Tuning a nanobody against a universal stress protein

The starting design is a nanobody of 113 residues: DVQLVESGGGLVQPGGSLRLSCAASESDFPFNPMAWYRQGPGEQRELVAVIRTSGITLYADSVKGRFTISRDNAKNMVYLLMSNLRPEDTAVYYCNRPPRDPWGQGTQVTVSS

Its target is a universal stress protein from a Peptococcaceae bacterium: MFHKILVATDGSENALRAARFALELWRLQPEAKVALIHVYSVTPYTSVPPEAPFLPSLEKFIEEKSRQILDNTAKILQEAGVKVETITAEGEPGRVICDYAKKHGYDHIVIGARGSGLAELLFGSVAEKVVHLASCPVAVVK

Predicted starting complex, target first:
Amino acid sequence: MFHKILVATDGSENALRAARFALELWRLQPEAKVALIHVYSVTPYTSVPPEAPFLPSLEKFIEEKSRQILDNTAKILQEAGVKVETITAEGEPGRVICDYAKKHGYDHIVIGARGSGLAELLFGSVAEKVVHLASCPVAVVK
Amino acid sequence: DVQLVESGGGLVQPGGSLRLSCAASESDFPFNPMAWYRQGPGEQRELVAVIRTSGITLYADSVKGRFTISRDNAKNMVYLLMSNLRPEDTAVYYCNRPPRDPWGQGTQVTVSS
Repeated sequence: MFHKILVATDGSENALRAARFALELWRLQPEAKVALIHVYSVTPYTSVPPEAPFLPSLEKFIEEKSRQILDNTAKILQEAGVKVETITAEGEPGRVICDYAKKHGYDHIVIGARGSGLAELLFGSVAEKVVHLASCPVAVVK
Repeated sequence: DVQLVESGGGLVQPGGSLRLSCAASESDFPFNPMAWYRQGPGEQRELVAVIRTSGITLYADSVKGRFTISRDNAKNMVYLLMSNLRPEDTAVYYCNRPPRDPWGQGTQVTVSS
């Protein structure tokens, strides 16, 4: 049924509920592989076009924040015994999630219905884009 | 586990060229920016070049016009083509997703007349 599940997270409560739903799917089929993806962008933190100079301190902040989001979400799955892969990716969340799932053969995407209001935590409108772009089943979790 | 393997370094004369390679085994490689850094004798590690997922490249002033960063997402490879090498380019070169631990072992480039 579910062999390879990709869970998207921005660290919001909706994303945590999405992870809990993925845990329930895993319990039904414990041989399934589960991965978490967090998509980030440097654009919300700059006042210039995306080709602006590389800012090491901003990149470090983004990497640390992304790791915190993934670690916090992963705890839900790890504490229940799931071996979960964590992924960070740069770009527009809806497209990146779908592209990653397609490239790596994920057969199910799980996302929260809404995310935070912060631009770097892009799950609100992300669910709509994932539903439109996905090439596999999508579970949108309230 | 080391997931970044740098290679292609060596001894070269001033004005020469080298092509560095970085093999990345992470499944998220095509979805993240990659960079080359270098660390000269007794110096701190410094940024040399960046290639973003969009394909935009950025270079340190000291190498602009002489070095070219590129990537092959199908092979999970990052490259640094170094031309017109100078003694001050002597360093251990590292690839990484900036900034990230752990680092690979790097590859030594020595430019000596």

None of these binders has been made or tested, so every structure and outcome is computed rather than measured. Numbering is sequential along each chain.

The nanobody's CDR1 sets F31 against target A89, V96, D99, Y100 and K103, while binder S27 hydrogen bonds to target E85, Y100 and H104. From CDR2, R52 forms salt bridges with target E59 and E90. Binder L47, V50 and L58 gather around target F54, and CDR3 reaches target K60, E63 and T88. Each mutant is compared with the reference, the best design so far.

1. What does P33A do in CDR1? Result: The swap is predicted to be harmful. Alanine still rests against target E90, as proline does, but the pose shifts. Binder S27 loses its hydrogen bonds, while binder D28 gains one to target Y100. Proline may help shape the loop, though the contacts do not settle the cause.

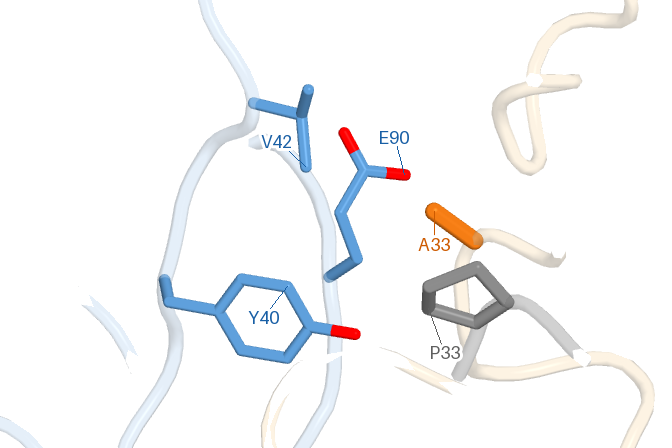
P33A with target Y40, V42 and E90, showing the old side chain in gray, the new in orange and target residues in blue. In every panel, a dashed line is a polar contact in that particular model; only those that persist from model to model count as bonds in the text.

2. How does an aromatic ring fare next door, in N32F? Result: This mutant is predicted to be harmful. Asparagine hydrogen bonds to target Y40 and the backbone of T88, whereas phenylalanine lies against target T88 and A89. The ring may be too bulky to sit comfortably along these strands.

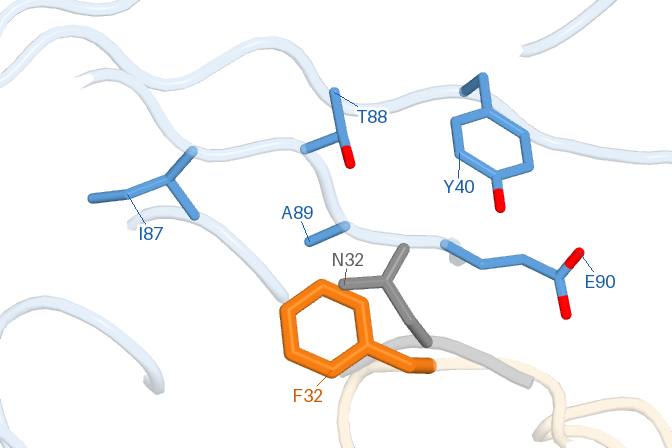
N32F with target Y40, I87, T88, A89 and E90.

3. What about a charge there, with N32D? Result: The swap is predicted to be very harmful. No reliable pose emerges. Aspartate lacks the amide's hydrogen bond donor and would bring negative charge near target E90, either of which could be responsible.

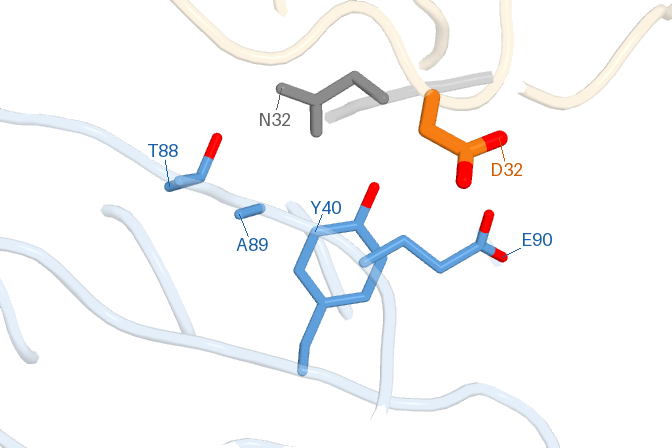
N32D laid onto the earlier design's pose, with target Y40, T88, A89 and E90.

4. And a small nonpolar residue, N32V? Result: This one is predicted to be harmless, with no gain. Valine gives up the asparagine's hydrogen bonds and only grazes target T88. Those bonds therefore seem dispensable, which points to bulk and charge as the trouble in the previous mutants.

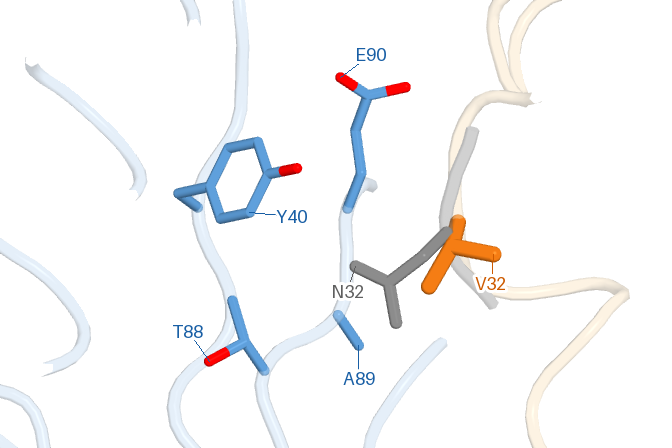
N32V with target Y40, T88, A89 and E90.

5. What follows from R52Y in CDR2? Result: Tyrosine is predicted to be severely harmful. Arginine pairs with target E59 and E90, while the mutant cannot be placed with confidence. A neutral ring probably cannot stand in for a positive charge between these acids.

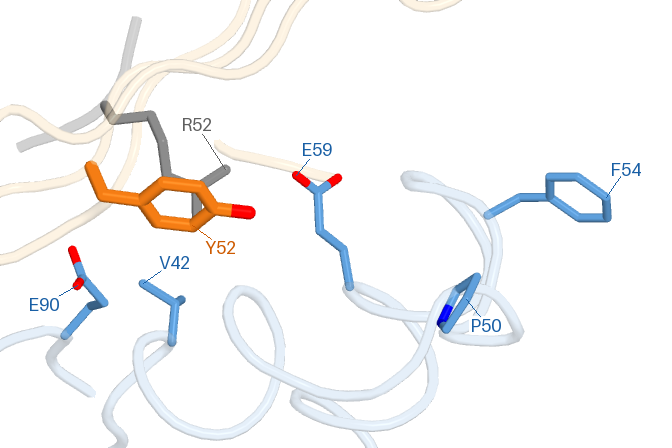
R52Y with target V42, P50, F54, E59 and E90.

6. What if CDR1 trades a ring for an acid, with F31E? Result: The trade is predicted to be very harmful. Phenylalanine covers the patch around target V96 and Y100, and its backbone hydrogen bonds to that of target E90. Glutamate yields no dependable pose, plausibly because it removes nonpolar surface and puts like charge near target D99.

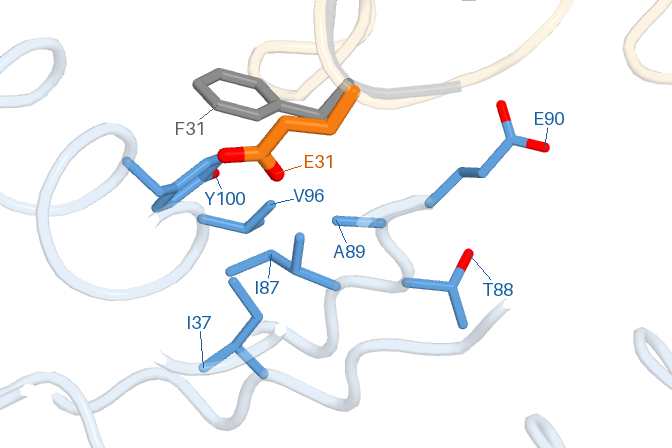
F31E laid onto the earlier design's pose, with target I37, I87, T88, A89, E90, V96 and Y100.

7. How does a long, basic side chain do in P33R? Result: It is predicted to be harmless, and the starting design remains the reference. In place of proline's contact with target E90, arginine leans on target Y40 and makes a salt bridge with target E59. Binder S27 and D28 lose contacts, however, so gains and losses may cancel.

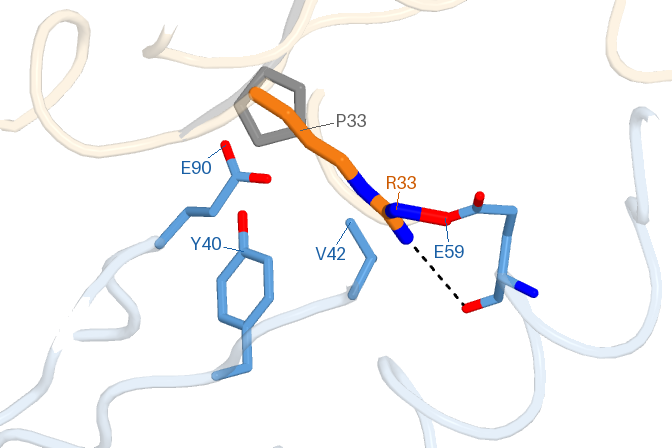
P33R with target Y40, V42, E59 and E90.

8. What happens with P30E, also in CDR1? Result: The swap is predicted to be helpful, and this mutant becomes the reference. Proline hardly reaches target K103, whereas glutamate forms a salt bridge with it, the likely source of the gain. Binder S27 lets go of target E85 and Y100, and binder D28 of target I87, so those contacts appear expendable.

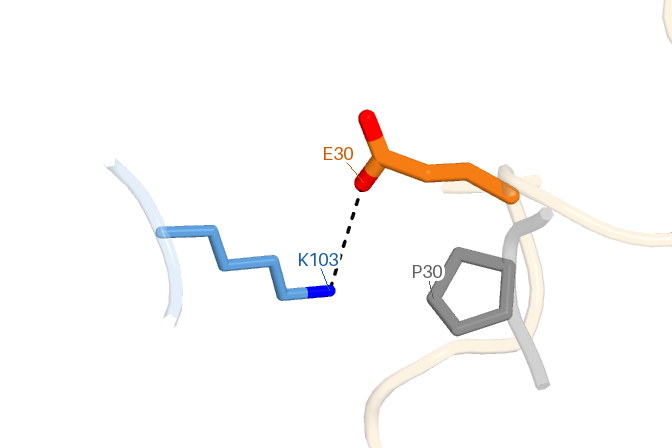
P30E with target K103.

9. What does P99L do in CDR3? Result: Leucine is predicted to be harmless, and the reference stays. It touches target K60 and E63 just as proline does, reaching nothing new on that helix.

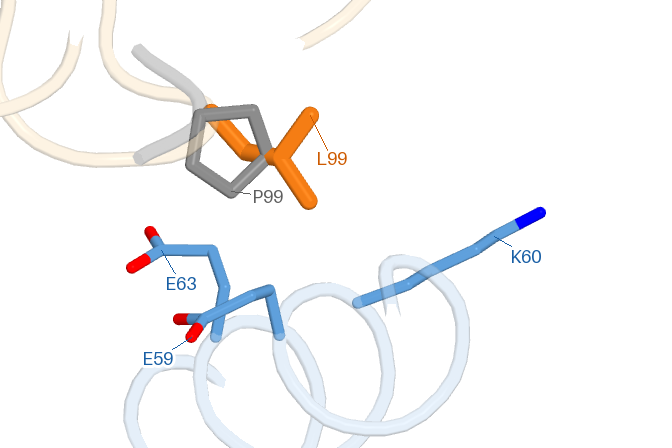
P99L with target E59, K60 and E63.

10. What if CDR2 becomes more polar, through L58N? Result: The effect is predicted to be neutral. Leucine sits against target A52 and F54. Asparagine keeps the ring contact and hydrogen bonds to the backbone of target A52, perhaps making up for its smaller nonpolar surface.

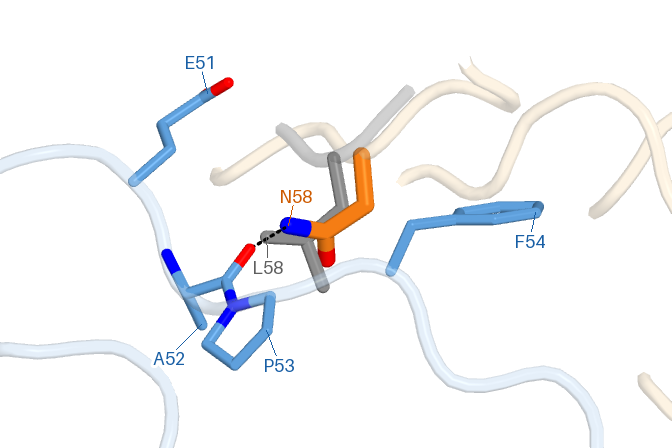
L58N with target E51, A52, P53 and F54.

11. How does CDR1 respond to P33Y? Result: This swap is predicted to be strongly harmful. Proline's contact with target E90 gives way to an uncertain pose. Since arginine is tolerated here, size alone is a poor explanation; a rigid ring may be unable to bend out of the way.

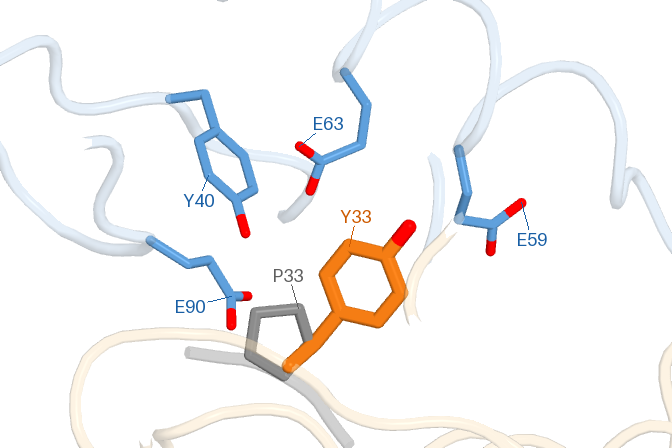
P33Y with target Y40, E59, E63 and E90.

12. What comes of L58F, which puts a ring near target F54? Result: It is predicted to be harmless, without benefit. Phenylalanine meets target P50 and E51 instead of A52 and F54, and binder A60 also loses touch with target F54. The contact seems simply to move along the target's loop.

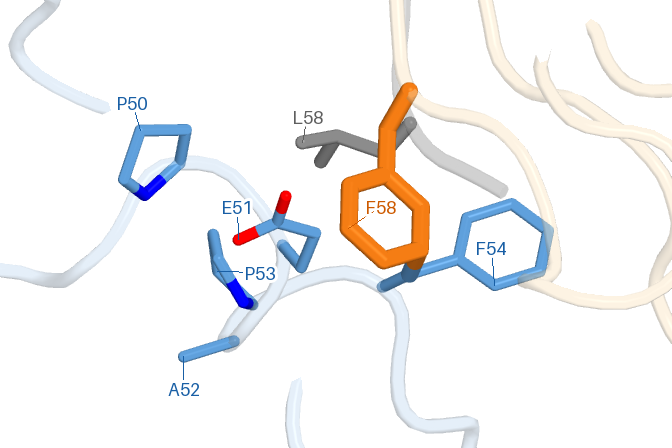
L58F with target P50, E51, A52, P53 and F54.

13. Does removing a CDR1 charge with D28T matter? Result: The swap is predicted to be neutral. Threonine rests on target Y100 as aspartate does, suggesting that this contact does not depend on charge.

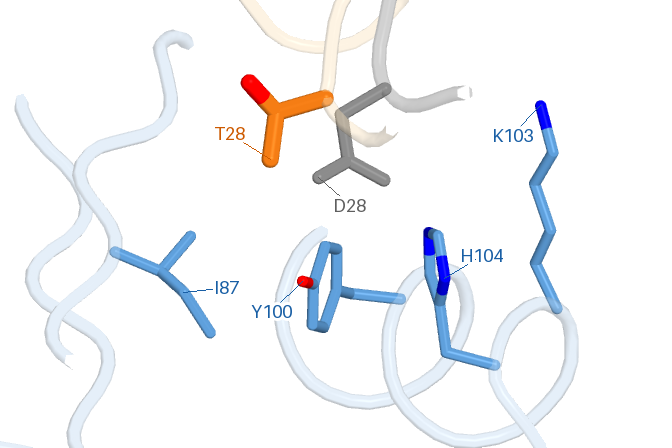
D28T with target I87, Y100, K103 and H104.

14. What about an aromatic residue in CDR3, P99F? Result: Phenylalanine is predicted to be helpful, and it joins P30E in the reference. It keeps proline's contacts with target K60 and E63 and extends to target P56 and E59. The broad ring probably covers more of the helix than proline or leucine can, as even charged residues offer carbon chains to lie against.

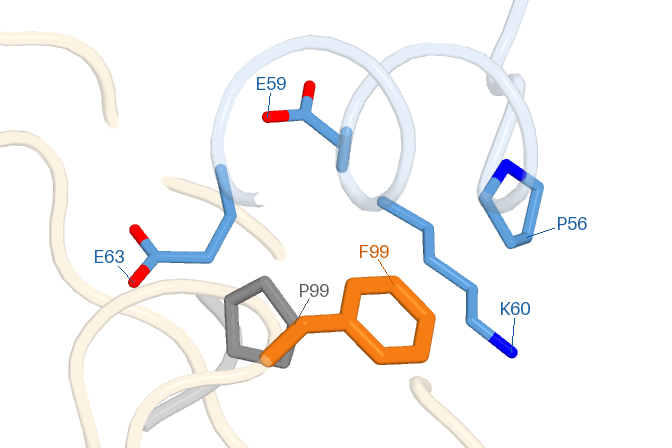
P99F with target P56, E59, K60 and E63.

15. What happens when Y59V trims a CDR2 side chain? Result: The trimming is predicted to be harmless and brings no gain. Tyrosine and valine alike only brush target F54, so the position seems peripheral.

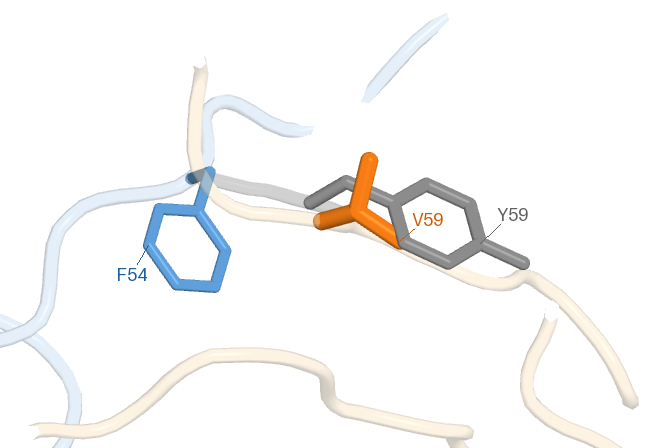
Y59V with target F54.

16. How does a longer amide fare in L58Q? Result: This mutant is predicted to be level with the reference. Glutamine keeps leucine's contact with target A52 and exchanges the one with target F54 for a hydrogen bond to the backbone of target P53. Binder S27 also loses its bond to target H104, at no evident net cost.

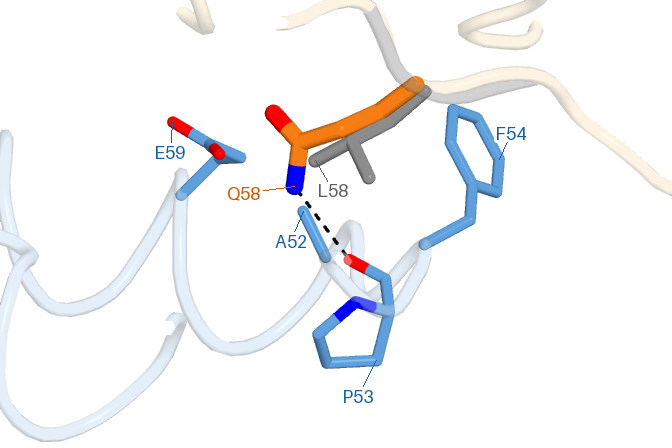
L58Q with target A52, P53, F54 and E59.

17. What does a hydroxyl group do in P33T? Result: Threonine is predicted to be harmless, leaving the reference unchanged. It hydrogen bonds to target E90 through backbone and side chain, where proline only touches it. Yet binder R52 loses its salt bridge to that glutamate and binder T53 a hydrogen bond, so these residues may be competing for the same partner.

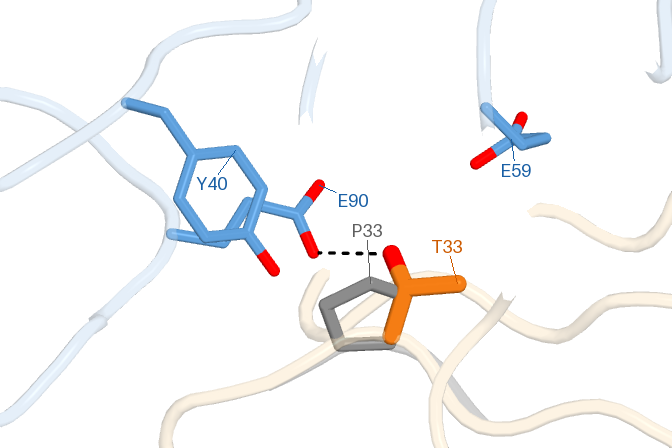
P33T with target Y40, E59 and E90.

The best design carries P30E and P99F: DVQLVESGGGLVQPGGSLRLSCAASESDFEFNPMAWYRQGPGEQRELVAVIRTSGITLYADSVKGRFTISRDNAKNMVYLLMSNLRPEDTAVYYCNRPFRDPWGQGTQVTVSS

It is predicted to be far better than the start, with moderate confidence in the modelled interface.

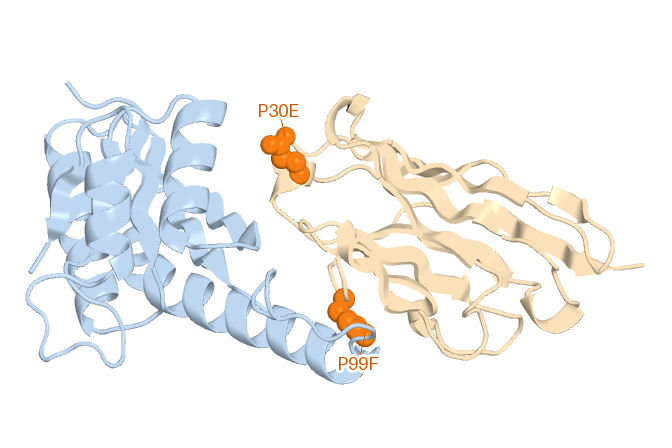
The whole final complex, with the target pale blue, the binder pale orange and the swapped side chains E30 and F99 as orange spheres.

What, then, does this target want from a binder? The predictions favor an aromatic F31 on the patch around target V96 and Y100, and a positive R52 between target E59 and E90. They also favor an acid at binder position 30, facing target K103, and a broad ring at binder position 99, along the target helix from P56 to E63.

Binder positions 28, 58 and 59 accept the swaps tried without improving, and a new hydrogen bond is no guarantee of a gain. The predictions argue against replacing binder F31 with an acid or binder R52 with a neutral ring, against phenylalanine or aspartate at binder position 32, and against alanine or tyrosine at binder position 33.